Client: The target is large ribosomal subunit protein uL18 from Candidatus Daviesbacteria, possibly just one domain: MKIRKRIVGTEKSPRLSVFRSSKHIYAQIIDDSQGKTLVSVSDLTISGKKTEKAYAVGKKLAEKAVKKKITEVIFDRGGFLYHGRITELAKGAREGGLKF

The starting antibody Fv is: VH: EVQLVESGGGLVQPKGSLKLSCAASGFTFSSYYMNWVRQAPGKGLEWVARIDDKAYNYATYYADSVKDRFTISRDDSQSMLYLQMNNLKTEDTAMYYCVRLNVGSIPGPDPPPFDYWGQGTLVTVSA VL: DIQMTQSTSSLSASLGDRVTISCRASQDIDDDLNWYQQKPDGTVKVLIYYTDKLHSGVPSRFSGSGSGTDYSLTISNLEQEDIATYFCQQVFKTPYTFGGGTKLEIK

This is the structural model for those sequences.
């Protein structure tokens, strides 16, 4: 089904998009005006419990984003409920310097 | 106090149509995802459909058993949830529950999902 | 779709007993497992959410545990008001499937 999401990022406030499977969590920052991924991080190479890895993914994503002068984003939980690993990723992203 | 009141159930023949309503009060309706869950007589619970909030463009999701026959919709200005049921089958006979889904706030505590259930409205599909 | 299995459909126990109801998922659901109580009059209430979190107003004799694919609800010190059917549900991804239910009766 083709449904255009209401949560859309711009060049000045790109979209932080989250995806999770039962084992892994992925995050990227997307400029929807260009259809371009600006930064991406996954937990594939990070050790620890799932929630600890989610926090680390968020923090690492934010640190990479800040180096590219991206400080404000629109958080898109991707249709996932806001709990558990999604909240830990958001926490890490804020502590890494992103505003949302 | 949170209230969810379903209506519109009744007796209908196979291949017929019926529209269920759920009137919501006591909370900010537009901030929640809404669901229909059903229970056939003497059977277990079955999730039927979900509709998201405005931020997610009112996206809809359906159980395979009702896909293309049922349409979930909402009217945030009137705090109403709907279920349009077409091409009804005898296996659609059930009590239909309106259920609130709390998706959480950023920041905020982990809320219970599916935290409030209505009393249900009975749909009977019989020749 | 994720199948949820409650292997025990009916359970009989005495007042004061400790009862454990099992629920198994067909795949890892990352602790996204809720427990509901349905009273004989049909009313449904959430007891436990996200595996082990006790919903407000639910007596502390209810507890949940599990991980991965295997989950359980424990009721300690059974009381008469606990006569009900208990359902598990995964909320990991749509469709949000339920277990078949476990009917609890007091002897």
């Amino acid at each position: 089904m083709k449904i255009r999401k209401r949560i859309v990022g711009t060049e000045k406030s790109p979209r932080l998009s989250v995806f999770r499977s039962s084992k892994h969590i992925y995050a990227q920052i997307i400029d929807d005006s260009q259809g371009k991924t600006l930064v991406s991080v996954s937990d594939l190479t990070i050790s620890g419990k799932k929630t600890e890895k989610a926090y680390a993914v968020g923090k690492k994503l934010a640190e990479k984003a800040v180096k590219k002068k991206i400080t404000e984003v629109i958080f898109d939980r991707g249709g996932f409920l806001y709990h558990g690993r999604i909240t830990e990723l958001a926490k890490g992203a804020r502590e890494g310097g992103l505003k949302f | 106090e949170v209230q969810l009141v379903e209506s519109g159930g009744g007796l209908v023949q196979p291949k017929g149509s019926l529209k269920l309503s759920c009137a919501a009060s006591g909370f900010t309706f537009s901030s929640y995802y809404m669901n229909w869950v059903r229970q056939a007589p003497g059977k277990g619970l079955e999730w039927v459909a979900r509709i998201d909030d405005k931020a997610y463009n009112y996206a809809t999701y359906y159980a395979d058993s009702v896909k293309d026959r049922f349409t979930i919709s909402r009217d945030d200005s009137q705090s109403m949830l709907y279920l349009q049921m077409n091409n009804l089958k005898t296996e659609d006979t059930a009590m239909y529950y309106c259920v609130r889904l709390n998706v959480g706030s950023i920041p905020g505590p982990d809320p219970p999902p599916f935290d409030y259930w209505g009393q249900g409205t009975l749909v009977t599909v019989s020749a | 779709d994720i199948q949820m299995t409650q292997s025990t459909s009916s359970l009989s126990a005495s007042l004061g007993d400790r009862v454990t109801i099992s629920c198994r998922a067909s795949q890892d659901i990352d602790d996204d497992l809720n427990w509901y109580q349905q009273k004989p009059d049909g009313t449904v209430k959430v007891l436990i959410y996200y595996t082990d979190k006790l919903h407000s107003g639910v007596p502390s004799r209810f507890s949940g545990s599990g991980s991965g694919t295997d989950y359980s609800l424990t009721i300690s010190n059974l009381e008469q008001e606990d006569i009900a059917t208990y359902f598990c549900q995964q909320v990991f991804k749509t469709p949000y499937t339920f277990g078949g239910g476990t009917k609890l009766e007091i002897k």

What is the site like?

Consultant: It is rich in basic residues, including R20 on a strand and K50 and R85 in helices, and has a loop running from R77 to H83. The antibody meets it with acidic side chains from VL and mostly aromatic and aliphatic ones from VH. Antibody residues carry VH or VL here, unmarked residues are the target's, and numbering is sequential along each chain. All the structures and binding changes we discuss are computed predictions, not observations.

Client: The first design is VL D28E/Y50E. VL D28 in CDR-L1 touches S22 and forms a salt bridge with K50, while VL Y50 in CDR-L2 rests against H83. How does it fare?

Consultant: It ranks far lower than the start, which remains the parent, the design we build on. No reliable complex is predicted. Losing the ring beside H83 may matter, but the two substitutions cannot be separated here.

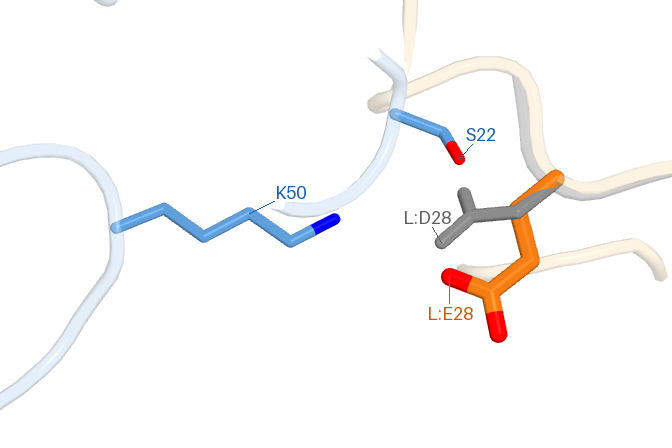
VL D28E overlaid on the parent's pose near S22 and K50, with the old side chain gray, the new one orange and target residues blue. Each close-up shows one of several predicted models, with close polar atoms joined by dashes; the discussion ignores those that don't recur across predictions.

Client: What about VH P107D? That CDR-H3 proline only grazes R94.

Consultant: It is predicted to bind more tightly and becomes the parent. The aspartate forms a salt bridge with R94, while VH I106 gains contact with A90 and VH Y33 with R77. Pairing a charge with that helix arginine is the likely benefit.

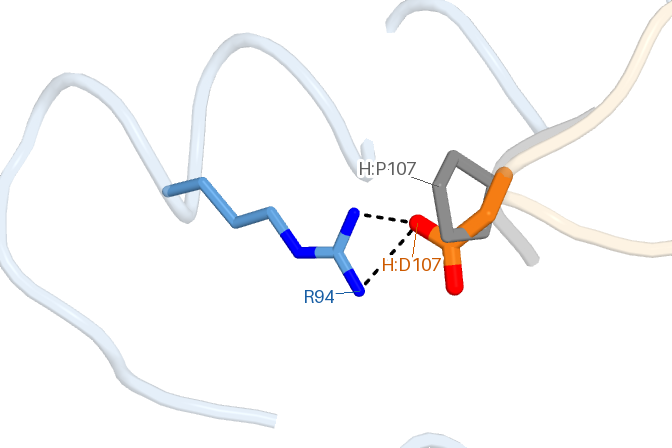
VH P107D with R94.

Client: And VH S105T, where the CDR-H3 serine brushes Y82 and T87?

Consultant: It ranks about level, so the parent stays. Threonine makes the same faint contacts, its extra methyl apparently finding little to do. VH Y33 loses its packing against R77 at no evident cost.

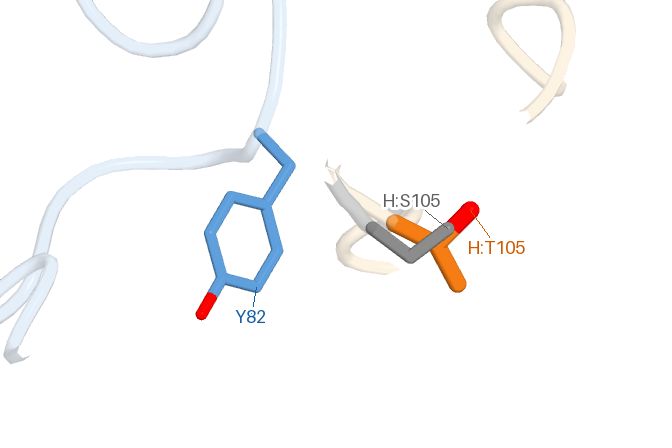
VH S105T with Y82.

Client: VH L101, also in CDR-H3, lies against L81. What does VH L101H do?

Consultant: It is expected to reduce affinity and is dropped. Histidine still meets L81, and VL Y50 gains a hydrogen bond to H83, though VH Y33 again loses its R77 packing. A polar ring is probably a poorer partner for leucine than another leucine is.

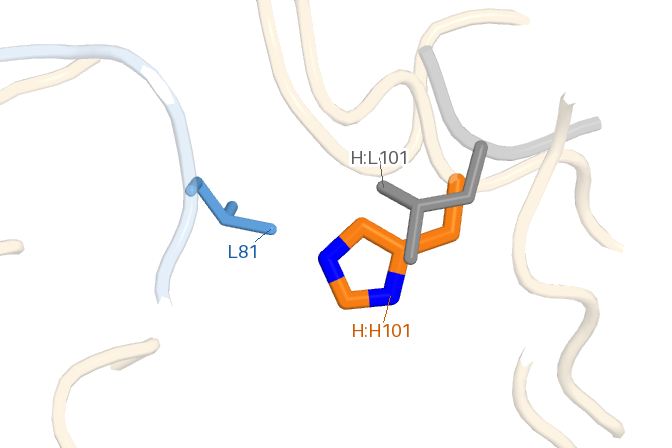
VH L101H with L81.

Client: VL D30 in CDR-L1 forms salt bridges with both K50 and R85. How about VL D30N?

Consultant: That is inferior by the score, and the parent stands. Asparagine hydrogen-bonds to both residues and to the S22 backbone, while VL F92 loses contact with S21. Neutral hydrogen bonds seem not to replace a negative charge between two positive ones.

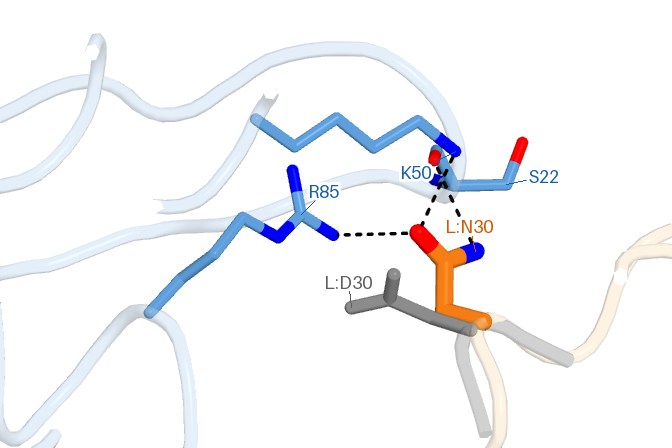
VL D30N with S22, K50 and R85.

Client: Suppose VL Y50L alone replaces the ring against H83.

Consultant: The design ranks far lower and is discarded, with no dependable binding arrangement. Both leucine and glutamate lack tyrosine's flat aromatic face, which suggests that H83 favors a ring here.

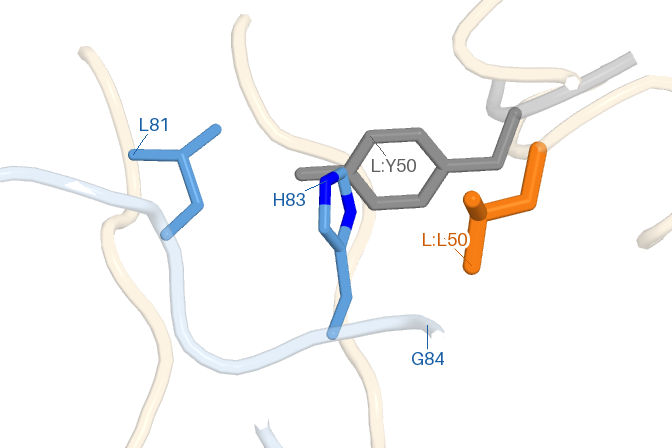
VL Y50L with L81, H83 and G84.

Client: And VL D30W, at the aspartate that pairs with K50 and R85?

Consultant: It is predicted to bind much more weakly and is set aside. Its placement is too uncertain to read contacts. Like asparagine, tryptophan removes the charge, and its bulk may add crowding.

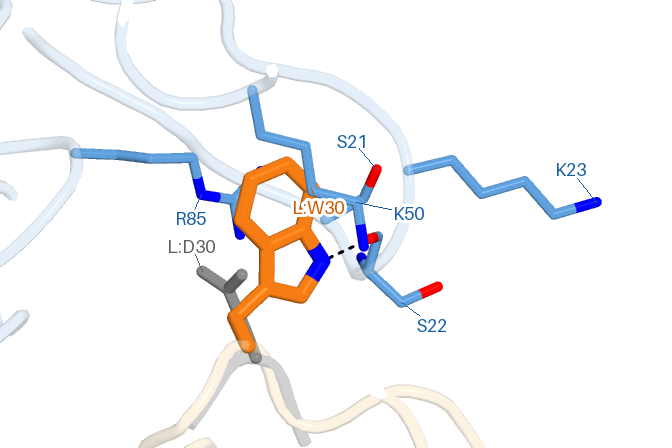
VL D30W with S22, K50 and R85.

Client: VH G104 in CDR-H3 makes only slight contact with Y82. What happens with VH G104R?

Consultant: It ranks far below the parent, which we keep, and yields no credible complex. Glycine may permit a close approach or a backbone turn that arginine cannot, and positive charge is probably unwelcome on this basic surface.

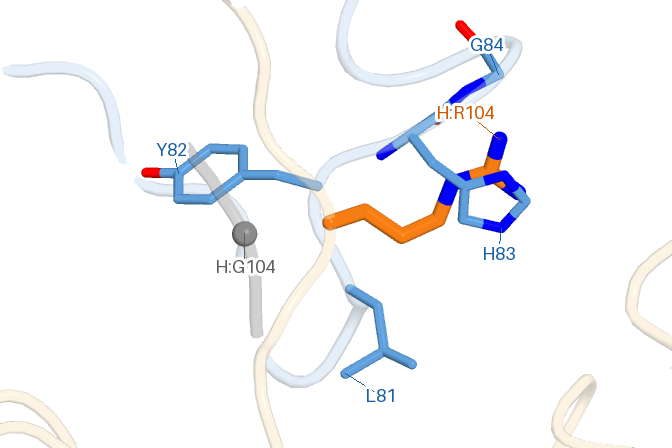
VH G104R overlaid on the parent's pose near L81, Y82 and H83.

Client: Next is VH A55S, at a CDR-H2 alanine that skims K5, R6 and I7.

Consultant: Predicted affinity is essentially unchanged, so it isn't adopted. Serine lightly touches R6 and I7, and its hydroxyl finds no evident partner.

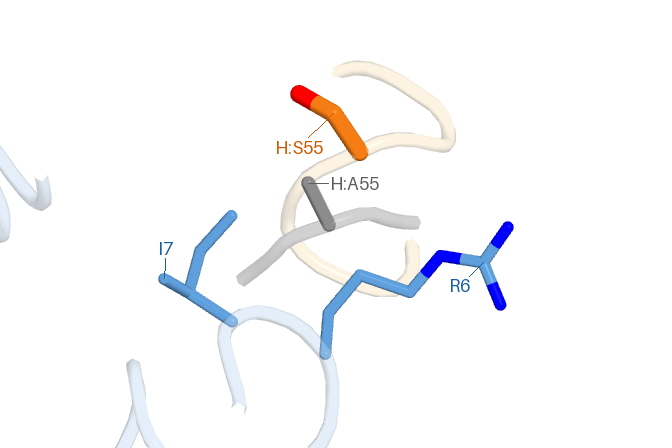
VH A55S with R6 and I7.

Client: Its neighbor VH Y56 nestles against I7, R77 and G78, hydrogen-bonding to D76 and the R77 backbone. What about VH Y56E?

Consultant: It is expected to reduce affinity sharply and goes no further. No trustworthy structure emerges. Glutamate probably cannot replace the ring's broad contact, and it might repel D76.

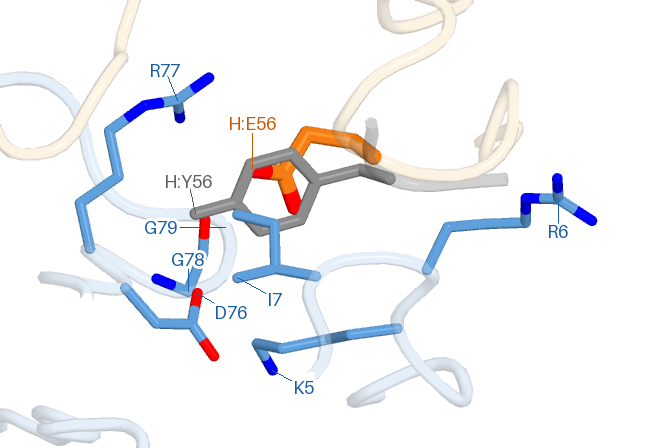
VH Y56E overlaid on the parent's pose near I7, D76, R77 and G78.

Client: VL F92 in CDR-L3 covers R20, S21 and S22, and its backbone hydrogen-bonds to R20. How does VL F92Y compare?

Consultant: It ranks lower, leaving the parent in place. Tyrosine still touches R20 and hydrogen-bonds to the S22 backbone, but the bond to R20 goes, as does the VH L101 contact with L81. Accommodating the hydroxyl may shift the fit.

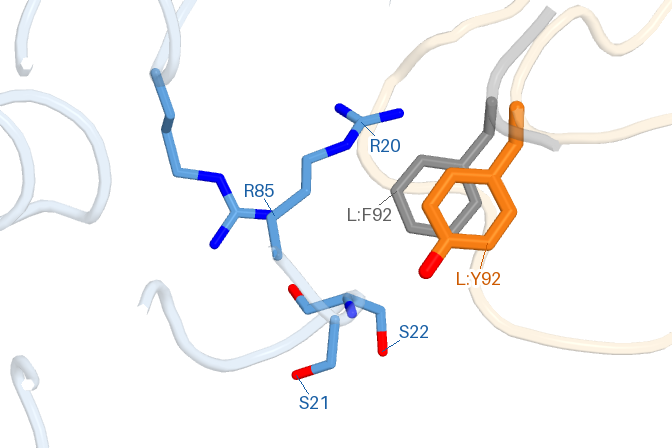
VL F92Y with R20, S21 and S22.

Client: Then VH A55G/VL F92V, changing the alanine near K5 to I7 and the ring over R20 to S22?

Consultant: The pair is far inferior by the score and is dropped, with no convincing docked structure. Valine may cover too little surface, or glycine may loosen CDR-H2. Neither is isolated.

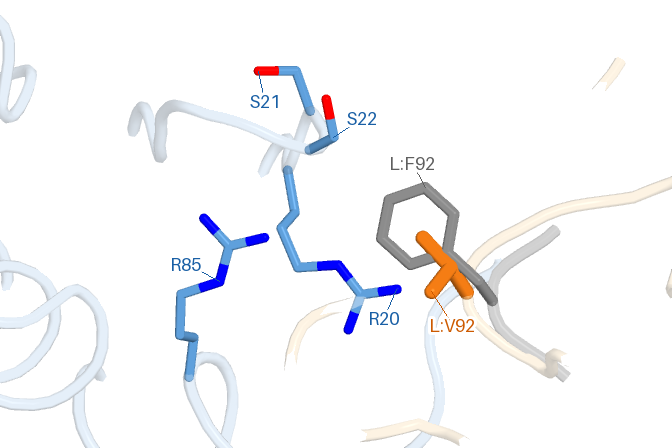
VL F92V with R20, S21 and S22.

Client: What of VH K54F/G104L? The CDR-H2 lysine has no consistent target contact, and the glycine just reaches Y82.

Consultant: Predicted binding is much weaker, so the parent holds. The binding mode is unresolved. Together with the arginine result, this hints that VH 104 has little room, though VH K54F could also contribute.

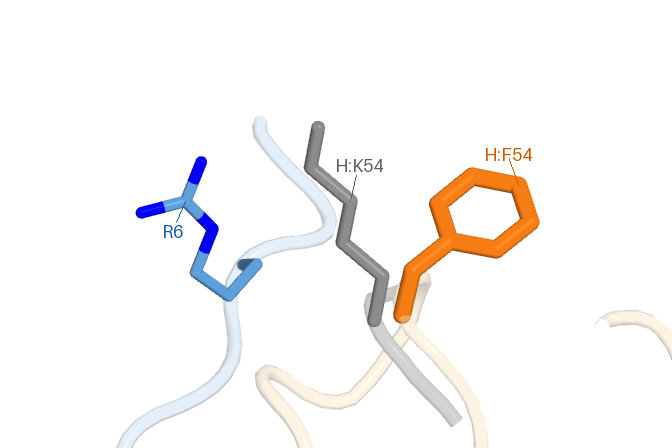
VH K54F overlaid on the parent's pose near R6.

Client: VH Y33 in CDR-H1 leans on R77 and hydrogen-bonds to it. What does VH Y33L give?

Consultant: It is expected to enhance affinity and is the new parent. Leucine scarcely reaches R77, while VL D28 gains a backbone hydrogen bond to S22. The local contacts don't explain the gain; perhaps a smaller side chain lets the Fv settle differently.

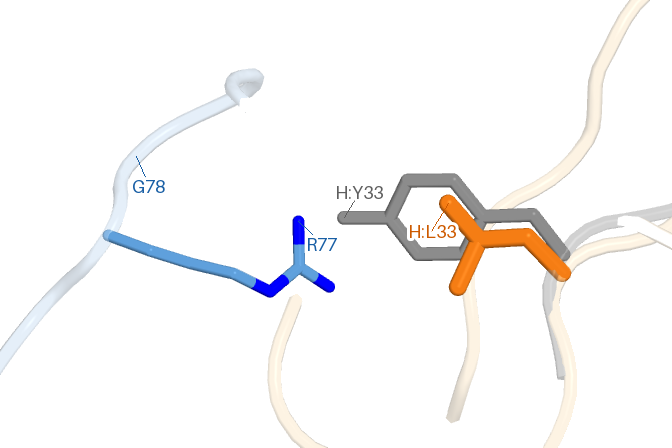
VH Y33L with R77 and G78.

Client: Now VH V103A/VL D28E. The CDR-H3 valine contacts R77 and L81 and shares a backbone hydrogen bond with Y82. The aspartate has its S22 contacts and K50 salt bridge.

Consultant: This ranks higher, and both substitutions carry forward. Alanine keeps only the Y82 backbone bond, and glutamate only the salt bridge. CDR-H2 rearranges: VH R50 meets G79, VH N57 hydrogen-bonds to R6, and VH Y56 trades hydrogen bonds with D76 and G78 for one with Y82. VH A55 loses its packing against I7. That reseating may be the benefit, but neither substitution can be credited alone. It does make VL Y50E the likelier culprit in the first design.

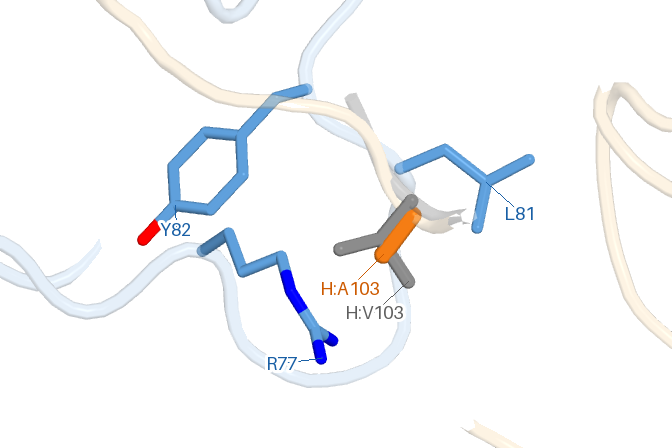
VH V103A with R77, L81 and Y82.

Client: Given that hydrogen bond from VH N57 to R6, what about VH N57Y?

Consultant: It ranks about the same and isn't kept. Tyrosine lies along R6 and I7, and VH Y61 reaches G79, but the R6 hydrogen bond goes, along with a backbone bond between VH A55 and I7. The gains and losses seem to cancel.

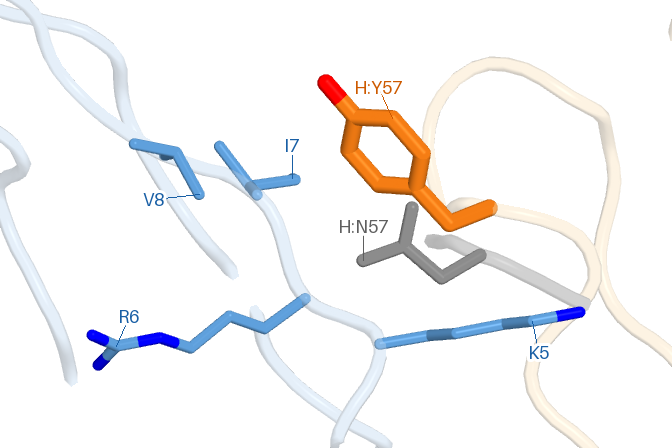
VH N57Y with R6 and I7.

Client: And VH S105T on this parent, with the serine still at the fringe of Y82 and T87?

Consultant: Again there is no appreciable change in rank, and the parent stays. Threonine's contacts remain just as light.

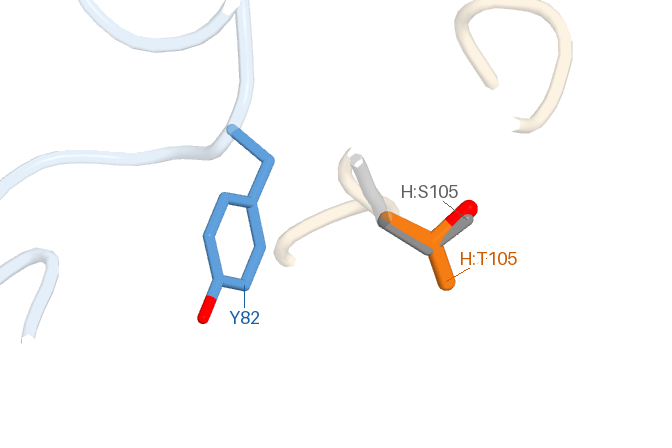
VH S105T with Y82.

Client: Which design is best overall?

Consultant: The one with VH Y33L/V103A/P107D and VL D28E. It ranks far higher than the start and has a confidently predicted interface: VH: EVQLVESGGGLVQPKGSLKLSCAASGFTFSSYLMNWVRQAPGKGLEWVARIDDKAYNYATYYADSVKDRFTISRDDSQSMLYLQMNNLKTEDTAMYYCVRLNAGSIDGPDPPPFDYWGQGTLVTVSA VL: DIQMTQSTSSLSASLGDRVTISCRASQEIDDDLNWYQQKPDGTVKVLIYYTDKLHSGVPSRFSGSGSGTDYSLTISNLEQEDIATYFCQQVFKTPYTFGGGTKLEIK

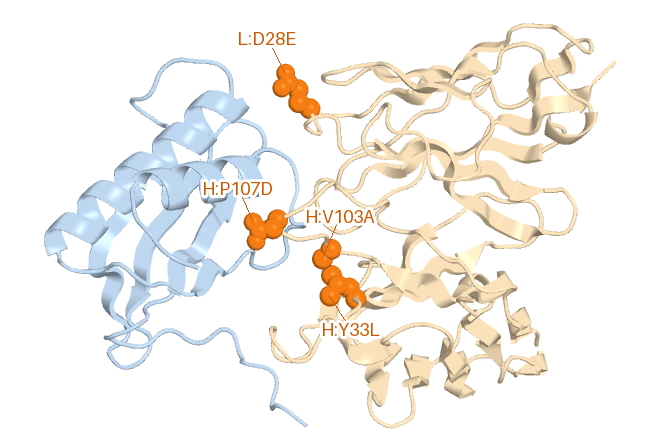
The final complex, with the target pale blue, the binder pale orange and side chains that differ from the start as orange spheres.

Client: So what does this target want from a binder?

Consultant: The predictions favor acids facing its basic residues: VH D107 at R94, VL D30 between K50 and R85, and VL E28 at K50. VL D32 at R20 and VH D53 at R4 fit that pattern but are never varied.

They also favor rings at VH Y56 against I7, R77 and G78, at VL Y50 against H83, and at VL F92 over R20 and S22. Nonpolar contact comes from VH L101 at L81 and from the unvaried VH I106 among F75, Y82, A90 and F100. VH 103 holds Y82 through its backbone, so alanine suffices, and leucine is preferred to tyrosine at VH 33. VH 55, 57 and 105 tolerate modest changes without gain.

Avoid neutralizing VL D30, making VH L101 polar, enlarging VH G104 or adding a hydroxyl to VL F92. Even on this basic surface, the predictions argue against trading the contacting rings for acids.